# A nanobody against a Bacillaceae DUF5071 protein

The target was a DUF5071 domain-containing protein from Bacillaceae, possibly a single domain of it. The site lay on helices near its C-terminus and on the short tail beyond them.

Target sequence: MPLLPSLLEWIQDMNWPISEEVAELLLTFPKEIVPLIKDVLATNDDVWKYWCLEILVKRLPKELRKEFKVDLIRLVERSTADEKLEELDEIAYEILQMT

Starting nanobody (VHH): EVQLVESGGGLVQPGGSLRLSCAASGRSISKLPLAWYRQAPGKGRELVAGIIVSGSTYYADSVKGRFTISRDNAKNTLYLQMNSLRPEDTAVYYCAAGYFPDTLEQLENPDAFDYWGQGTLVTVSS

Predicted structure:
């Protein structure tokens, strides 16, 4: 769905006035955004990765959060220096510990 | 990538003692729930003992009072001290670690564990 990827780009910078409202809208399509978030996690935009984890993945239902386990373990164990600077290893570990 | 290597298994007489070690590499064991499982011939894997990140421990009823799980964060090693060994303790013992919520309940689900050692054989002669 072409609208969902465009909306996900608004999460790149949470300074935009409507970014929280866009996040809430994206979360009404929780299954559909899972593969899109995985695509973000494969980019080099570490700020975008952080906000997708903090604002979207943390708010997903438990069963959908589980689909990120491999991606999150990679961040915990094999983050790049830039990913560690953005604390992606720390937020990934936090998400893995959520009930 | 986490790797787990067990050692310390062997042949022991009933009533004897063994100490199993599980050396970890790739990540600090202080950040992972950990467990010892065992598998006897023809049986499934069963939880023996576990320790979660916060330090709470679990023991199967069959080993309570005889086995002690501990970890040495400085050596990145998990231990299982086994005392008063019985023939029914004969099994391959596995070390396991995983990323899951820090609760004792999750230790009983072997599918929650992401890393397993190759196992060390403990034989208690009858």
């Amino acid at each position: 769905m072409p609208l969902l990827p465009s909306l996900l780009e608004w999460i790149q910078d949470m300074n935009w006035p409507i970014s929280e409202e866009v996040a809430e809208l994206l979360l009404t399509f929780p299954k559909e955004i899972v593969p899109l978030i995985k695509d973000v996690l494969a980019t080099n935009d570490d700020v975008w990765k952080y906000w997708c984890l903090e604002i979207l993945v943390k708010r997903l239902p438990k069963e959908l959060r589980k689909e990120f386990k491999v991606d999150l373990i990679r961040l915990v164990e094999r983050s790049t220096a830039d990913e560690k600077l953005e604390e992606l290893d720390e937020i990934a570990y936090e998400i893995l510990q959520m009930t | 990538e986490v790797q787990l290597v067990e050692s310390g298994g062997g042949l022991v007489q009933p009533g004897g003692s063994l100490r199993l070690s599980c050396a970890a590499s790739g990540r600090s064991i202080s950040k992972l729930p950990l467990a010892w499982y065992r598998q006897a011939p023809g049986k499934g894997r069963e939880l023996v003992a576990g320790i979660i990140v916060s330090g709470s421990t679990y023991y199967a009823d069959s080993v309570k009072g005889r086995f002690t799980i501990s970890r040495d964060n400085a050596k990145n090693t998990l231990y299982l001290q086994m005392n008063s060994l019985r023939p029914e303790d004969t099994a391959v013992y596995y070390c396991a670690a995983g990323y899951f919520p820090d609760t004792l309940e999750q230790l009983e689900n072997p599918d929650a564990f992401d890393y397993w050692g190759q196992g060390t054989l403990v034989t208690v002669s009858s």

Nothing was assayed, and all structures and effects on binding were a model's predictions. Numbering is sequential along each chain and follows no antibody scheme. Each variant was made from the working design, the best at that point.

## CDR2 and the CDR3 approach

The thing to know about I52→L + F100→M + A112→E is that it greatly weakened the predicted interaction. In the binder's CDR3, F100 had made a backbone hydrogen bond to target Q97 and A112 had grazed target K69, while I52 in CDR2 had no lasting contact. The variant could not be placed reliably, so no contact explained the loss.

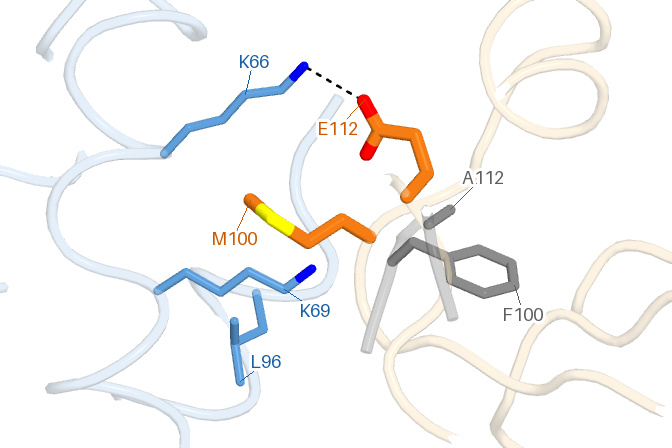
F100→M + A112→E near target K66, K69 and L96, with old side chains gray, new ones orange and target residues blue. In every panel, a dashed line is a polar contact in that particular model; only those that persist from model to model count as bonds in the text.

Applied to the working design, still the starting sequence, V53→F + A112→W strongly disfavored predicted binding. V53 in CDR2 had brushed target Y93, as A112 had target K69. The large aromatics may have crowded these margins, but there was no credible pose to confirm it.

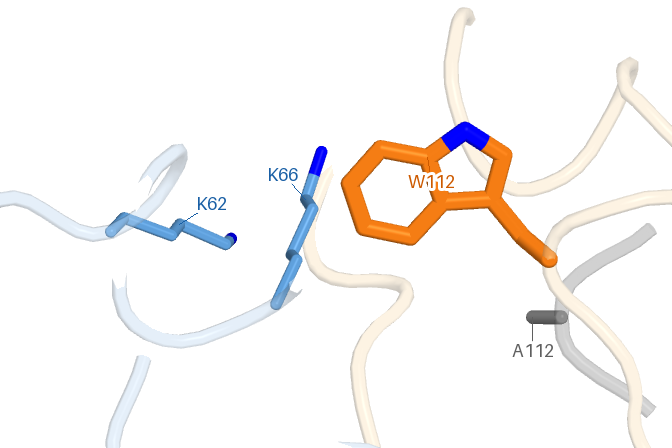
A112→W near target K62 and K66.

## CDR1 and the target's lysines

The sequence containing K31→N + Q106→E + A112→E was predicted to bind more tightly and became the working design. In CDR3, where Q106 and A112 had made little or no contact, E106 formed salt bridges with target K62 and K66, and E112 with K66. In CDR1, K31 had lain against target Y93 with a backbone hydrogen bond, whereas N31 only grazed target Q97.

The binder also shifted: its F100 met target K62 and K66, and its Y99 lost hydrogen bonds to target K69 and E77 and contact with V76. Pairing acids with lysines plausibly drove the gain, though no change was isolated.

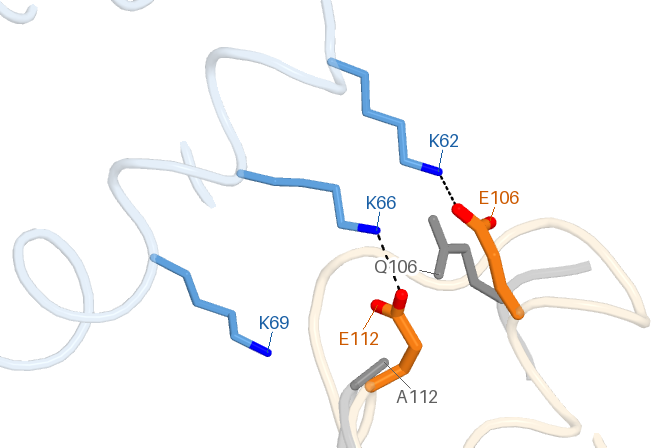
Q106→E + A112→E near target K62, K66 and K69, with the old binder laid onto the new pose.

P33→A + P101→I strengthened the predicted interaction, and both changes were carried forward. Neither position, in CDR1 and CDR3 respectively, held a contact immediately before or after. Elsewhere, binder N31 gained hydrogen bonds to target Y93 and Q97, while F100 stopped packing against target K62. Proline restricts the backbone, so removing two may have let the loops settle differently.

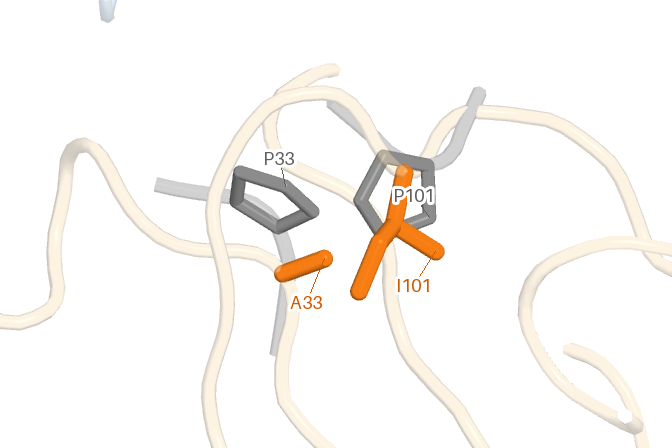
P33→A + P101→I, with no target residue close enough to draw.

## CDR3 between the helices

Applied to the working design, N31→F + Y99→L + F100→P strongly disfavored modelled binding. N31 had hydrogen-bonded to target Y93 and Q97, Y99 had rested on target I73, Y93 and L96, and F100 had sat among target K66, K69, L72, I95 and L96. No reliable pose emerged. Losing an amide and two rings while constraining the backbone probably disturbed much of the interface.

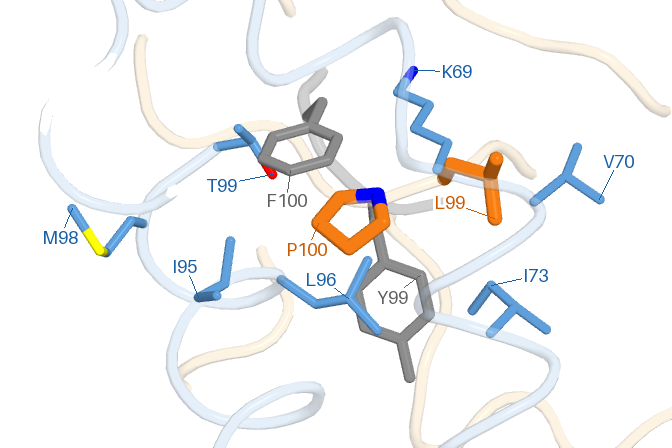
Y99→L + F100→P near target K69, I73, I95 and L96.

With F100→M alone, the sequence was predicted to bind more tightly, and the change was kept. M100 retained the backbone hydrogen bond to target K62 and the packing against K66, K69, I95 and L96, giving up only L72. The binder's framework V2 gained a backbone hydrogen bond to target E77. Flexible methionine may have fitted between the lysine stems and hydrophobic residues more easily than a rigid ring.

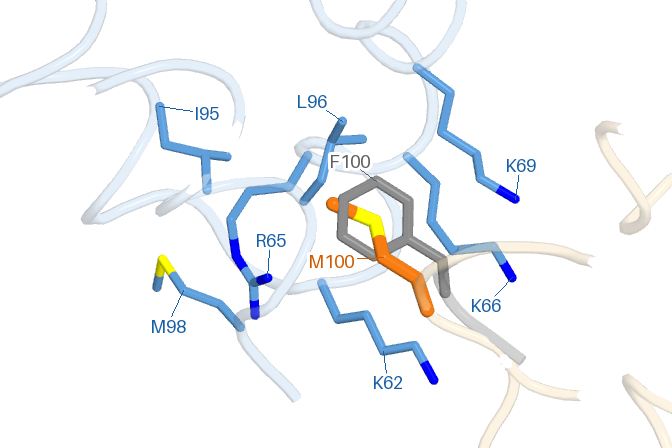
F100→M among target K62, K66, K69, I95 and L96.

The main point about D114→Y is that it weakened the predicted interaction. Late in CDR3, D114 had formed a salt bridge with target K69. Tyrosine kept the contact with target I73, reached E77 and hydrogen-bonded to R78, but could not replace the charge. Binder V2 and M100 lost their backbone hydrogen bonds, and new salt bridges from binder D102 and E112 apparently did not compensate.

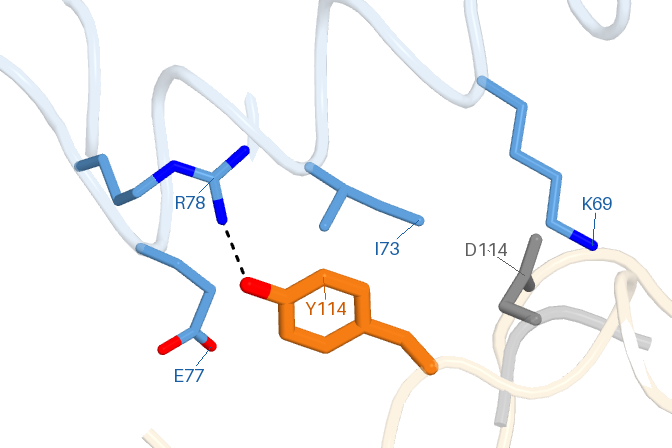
D114→Y near target K69, I73, E77 and R78.

In the working design, Y99→F + M100→D heavily disfavored computed binding. F99 kept the tyrosine's contacts, whereas D100 traded all of methionine's packing for a salt bridge with target K62. Position 100 was therefore the likelier cause: despite the surrounding lysines, it seemed to need a nonpolar side chain.

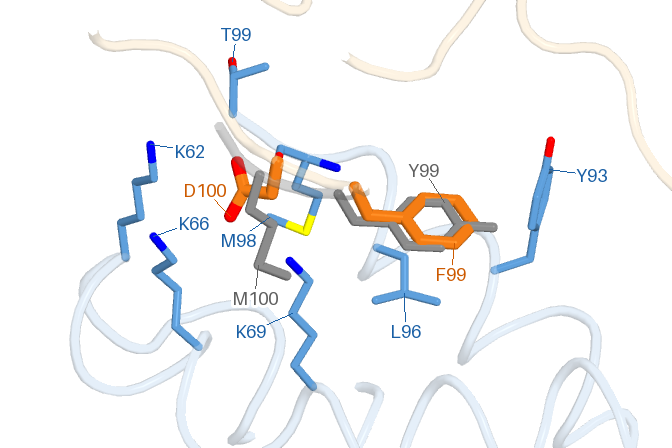
Y99→F + M100→D near target K62, K66, K69, Y93 and L96.

## The CDR1 edge, CDR2 and the CDR3 glutamates

The sequence containing N31→T was predicted to bind about as tightly and was not adopted. Threonine kept the hydrogen bond to target Y93 and still leaned on Q97, though it no longer hydrogen-bonded there. That bond appeared dispensable.

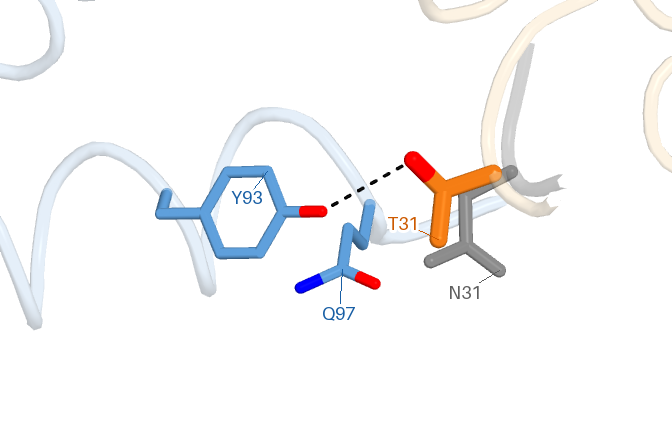
N31→T beside target Y93 and Q97.

I52→L left the predicted interaction essentially alone, and I52 stayed. Neither isomer made a lasting contact from CDR2. All three changes in the first variant had now appeared in neutral or improved designs, suggesting that its result depended on their combination or on the surrounding sequence.

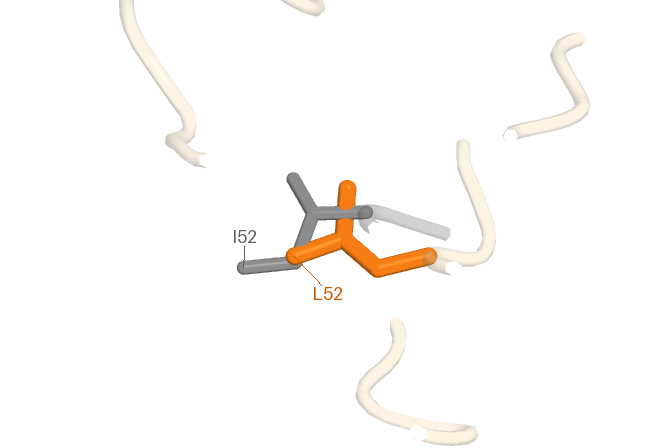
I52→L, with no target residue close enough to draw.

Applied to the working design, M100→F + E106→G + E112→A disfavored predicted binding. G106 lost the salt bridges to target K62 and K66, and A112 lost the one to K66 while keeping a backbone hydrogen bond to K69. Binder D102 picked up target K66. The result fitted a role for the glutamates, but phenylalanine had already fared worse than methionine at 100, so their share was uncertain.

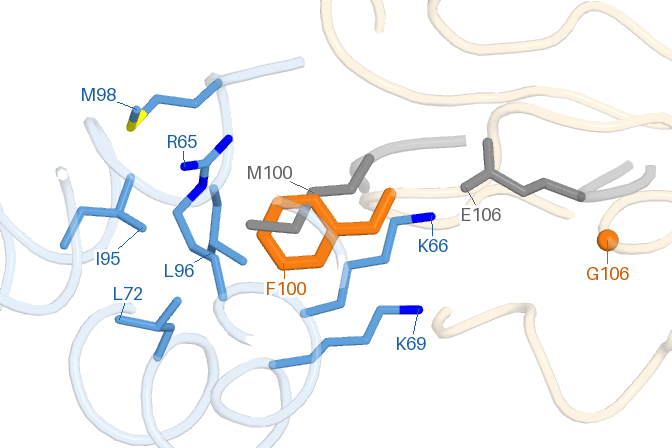
M100→F + E106→G near target K66, K69, L72 and L96.

The variant carrying S56→G + Y58→K bound with roughly unchanged tightness in the model. Both CDR2 positions stayed clear of the target, which presumably explained why trading a ring for a charge mattered little. Neither change was kept.

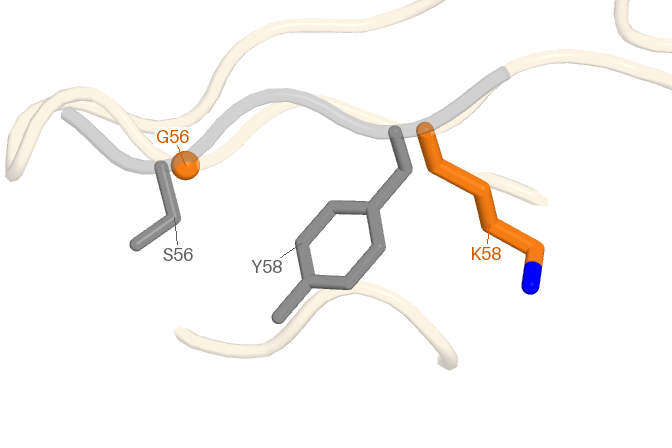
S56→G + Y58→K, with no target residue close enough to draw.

S56→G by itself left the predicted interaction much as it was and was set aside. Position 56 again had no partner. Binder D102 lost its salt bridge to target K62 at no evident cost, suggesting that this pairing was minor.

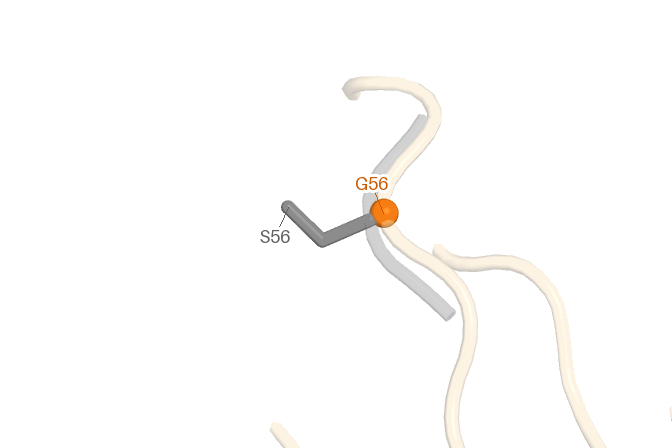
S56→G, with no target residue close enough to draw.

## The hydrophobic patch and its charged rim

Introduced into the working design, Y99→F + E106→L disfavored modelled binding. F99 again preserved the tyrosine's contacts, but L106 merely grazed target K66 where glutamate had paired with K62 and K66. Binder M100 also lost its hold on target K62 and I95. The missing charge was the likelier cause, although Y99→F was never tried alone.

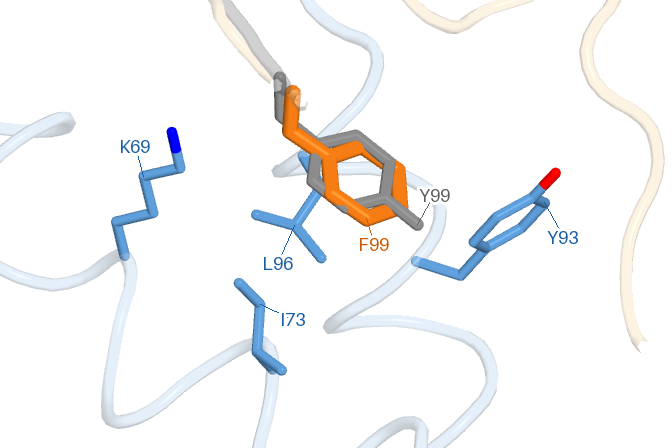
Y99→F against target K69, I73, Y93 and L96.

The sequence containing Y99→S + M100→D + E106→K was predicted to bind far more loosely and had no trustworthy pose. It removed both large side chains resting on target L96 and put a positive charge where E106 had met target K62 and K66. Lost packing and repulsion could each have contributed.

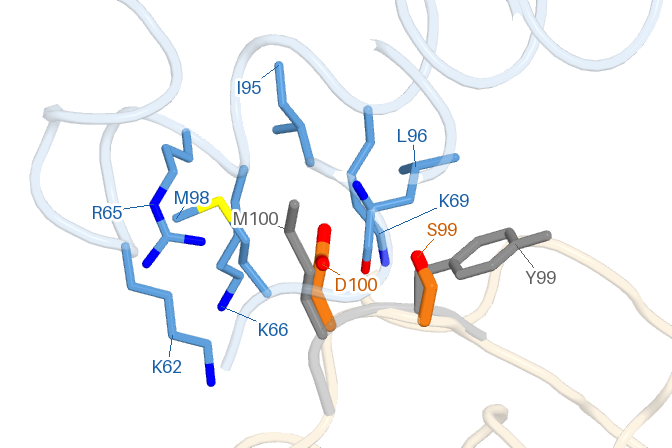
Y99→S + M100→D near target K62, K66, K69 and L96, with the variant laid onto the earlier design's pose.

The thing to know about Y99→A + D114→M is that it greatly weakened the predicted interaction. A99 kept its backbone hydrogen bond to target K69 and touched L96, but no longer reached I73 or Y93. M114 lay against target I73 and L96 without the K69 salt bridge. The binder shifted, and new CDR1 contacts, R27 with target E90 and S28 with target Y93, apparently could not replace the ring and the charge.

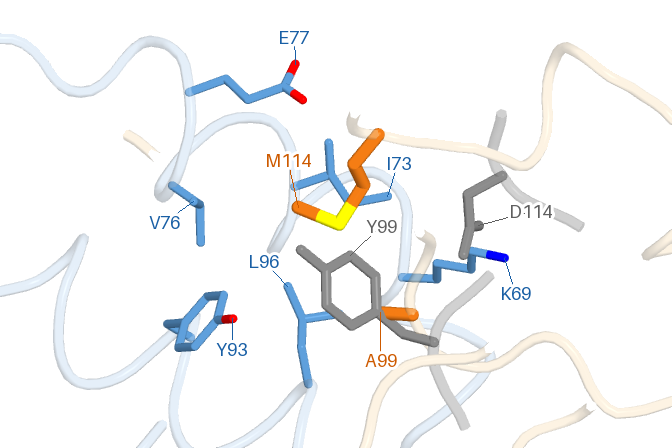
Y99→A + D114→M near target K69, I73, Y93 and L96.

Applied to the working design, R27→H + M100→Y + D114→W strongly disfavored computed binding. R27 in CDR1 had rested on target V76 and Y93, M100 had packed between the helices, and D114 had paired with target K69. Rings may have been too bulky or rigid here, but without a dependable pose the cause stayed open.

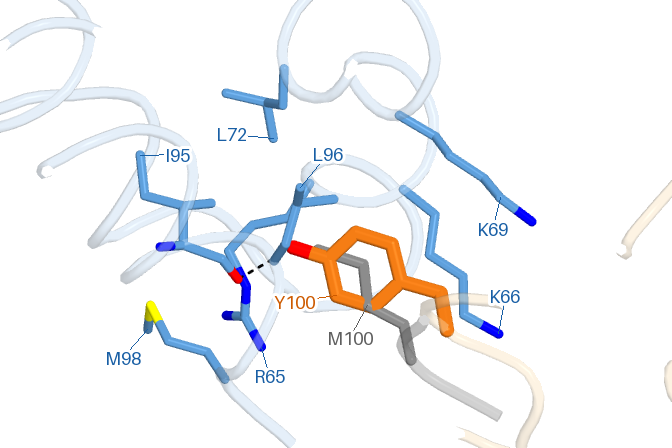
M100→Y near target K66, K69, L72, I95 and L96.

The sequence containing D102→R + D114→E was predicted to bind more loosely. E114 kept the salt bridge to target K69. R102 hydrogen-bonded to the backbone of target M98, but replaced a salt bridge to K62 with positive charge near K62 and R65. Binder M100 and E106 also lost their bonds to that lysine, making repulsion the more plausible explanation.

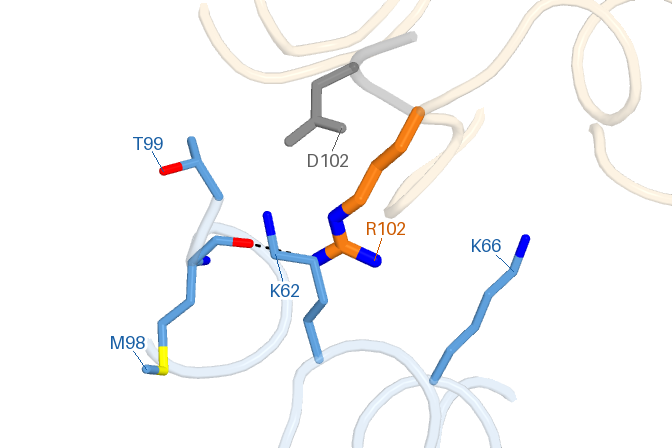
D102→R near target K62, K66, M98 and T99.

## The whole interface

The best design carried K31→N + P33→A + F100→M + P101→I + Q106→E + A112→E. It was predicted to bind far better than the start, with moderate confidence in the modelled interface.

Final sequence: EVQLVESGGGLVQPGGSLRLSCAASGRSISNLALAWYRQAPGKGRELVAGIIVSGSTYYADSVKGRFTISRDNAKNTLYLQMNSLRPEDTAVYYCAAGYMIDTLEELENPDEFDYWGQGTLVTVSS

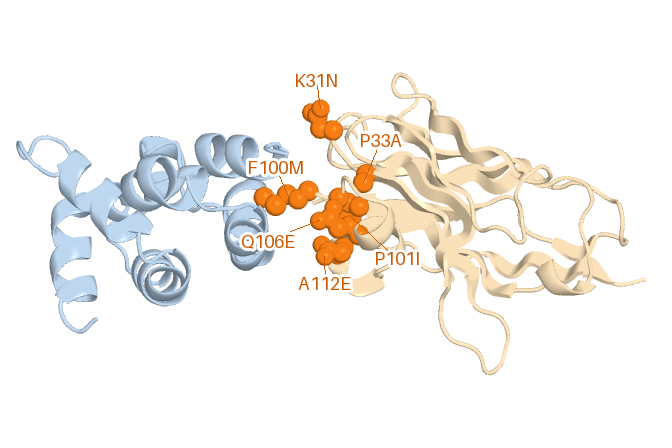
The final complex, with the target pale blue, the binder pale orange and side chains that differ from the start as orange spheres.

The predictions favored a CDR3 with a hydrophobic center and acidic surroundings. The center was an aromatic ring at binder 99, against target I73, Y93 and L96, and methionine at 100, against target I95, L96 and the stems of K66 and K69. F100→M was the only gain traced to a single change. Around it, acids at binder 106, 112 and 114 paired with target K62, K66 and K69. A small polar residue at binder 31 suited target Y93 and Q97, and replacing the binder's prolines at 33 and 101 together helped.

The predictions disfavored replacing D114 with tyrosine, along with combinations that shrank 99, put aspartate, proline or tyrosine at 100, removed the glutamates, or placed positive charge at 102 or 106. Changes confined to CDR2 offered no predicted gain.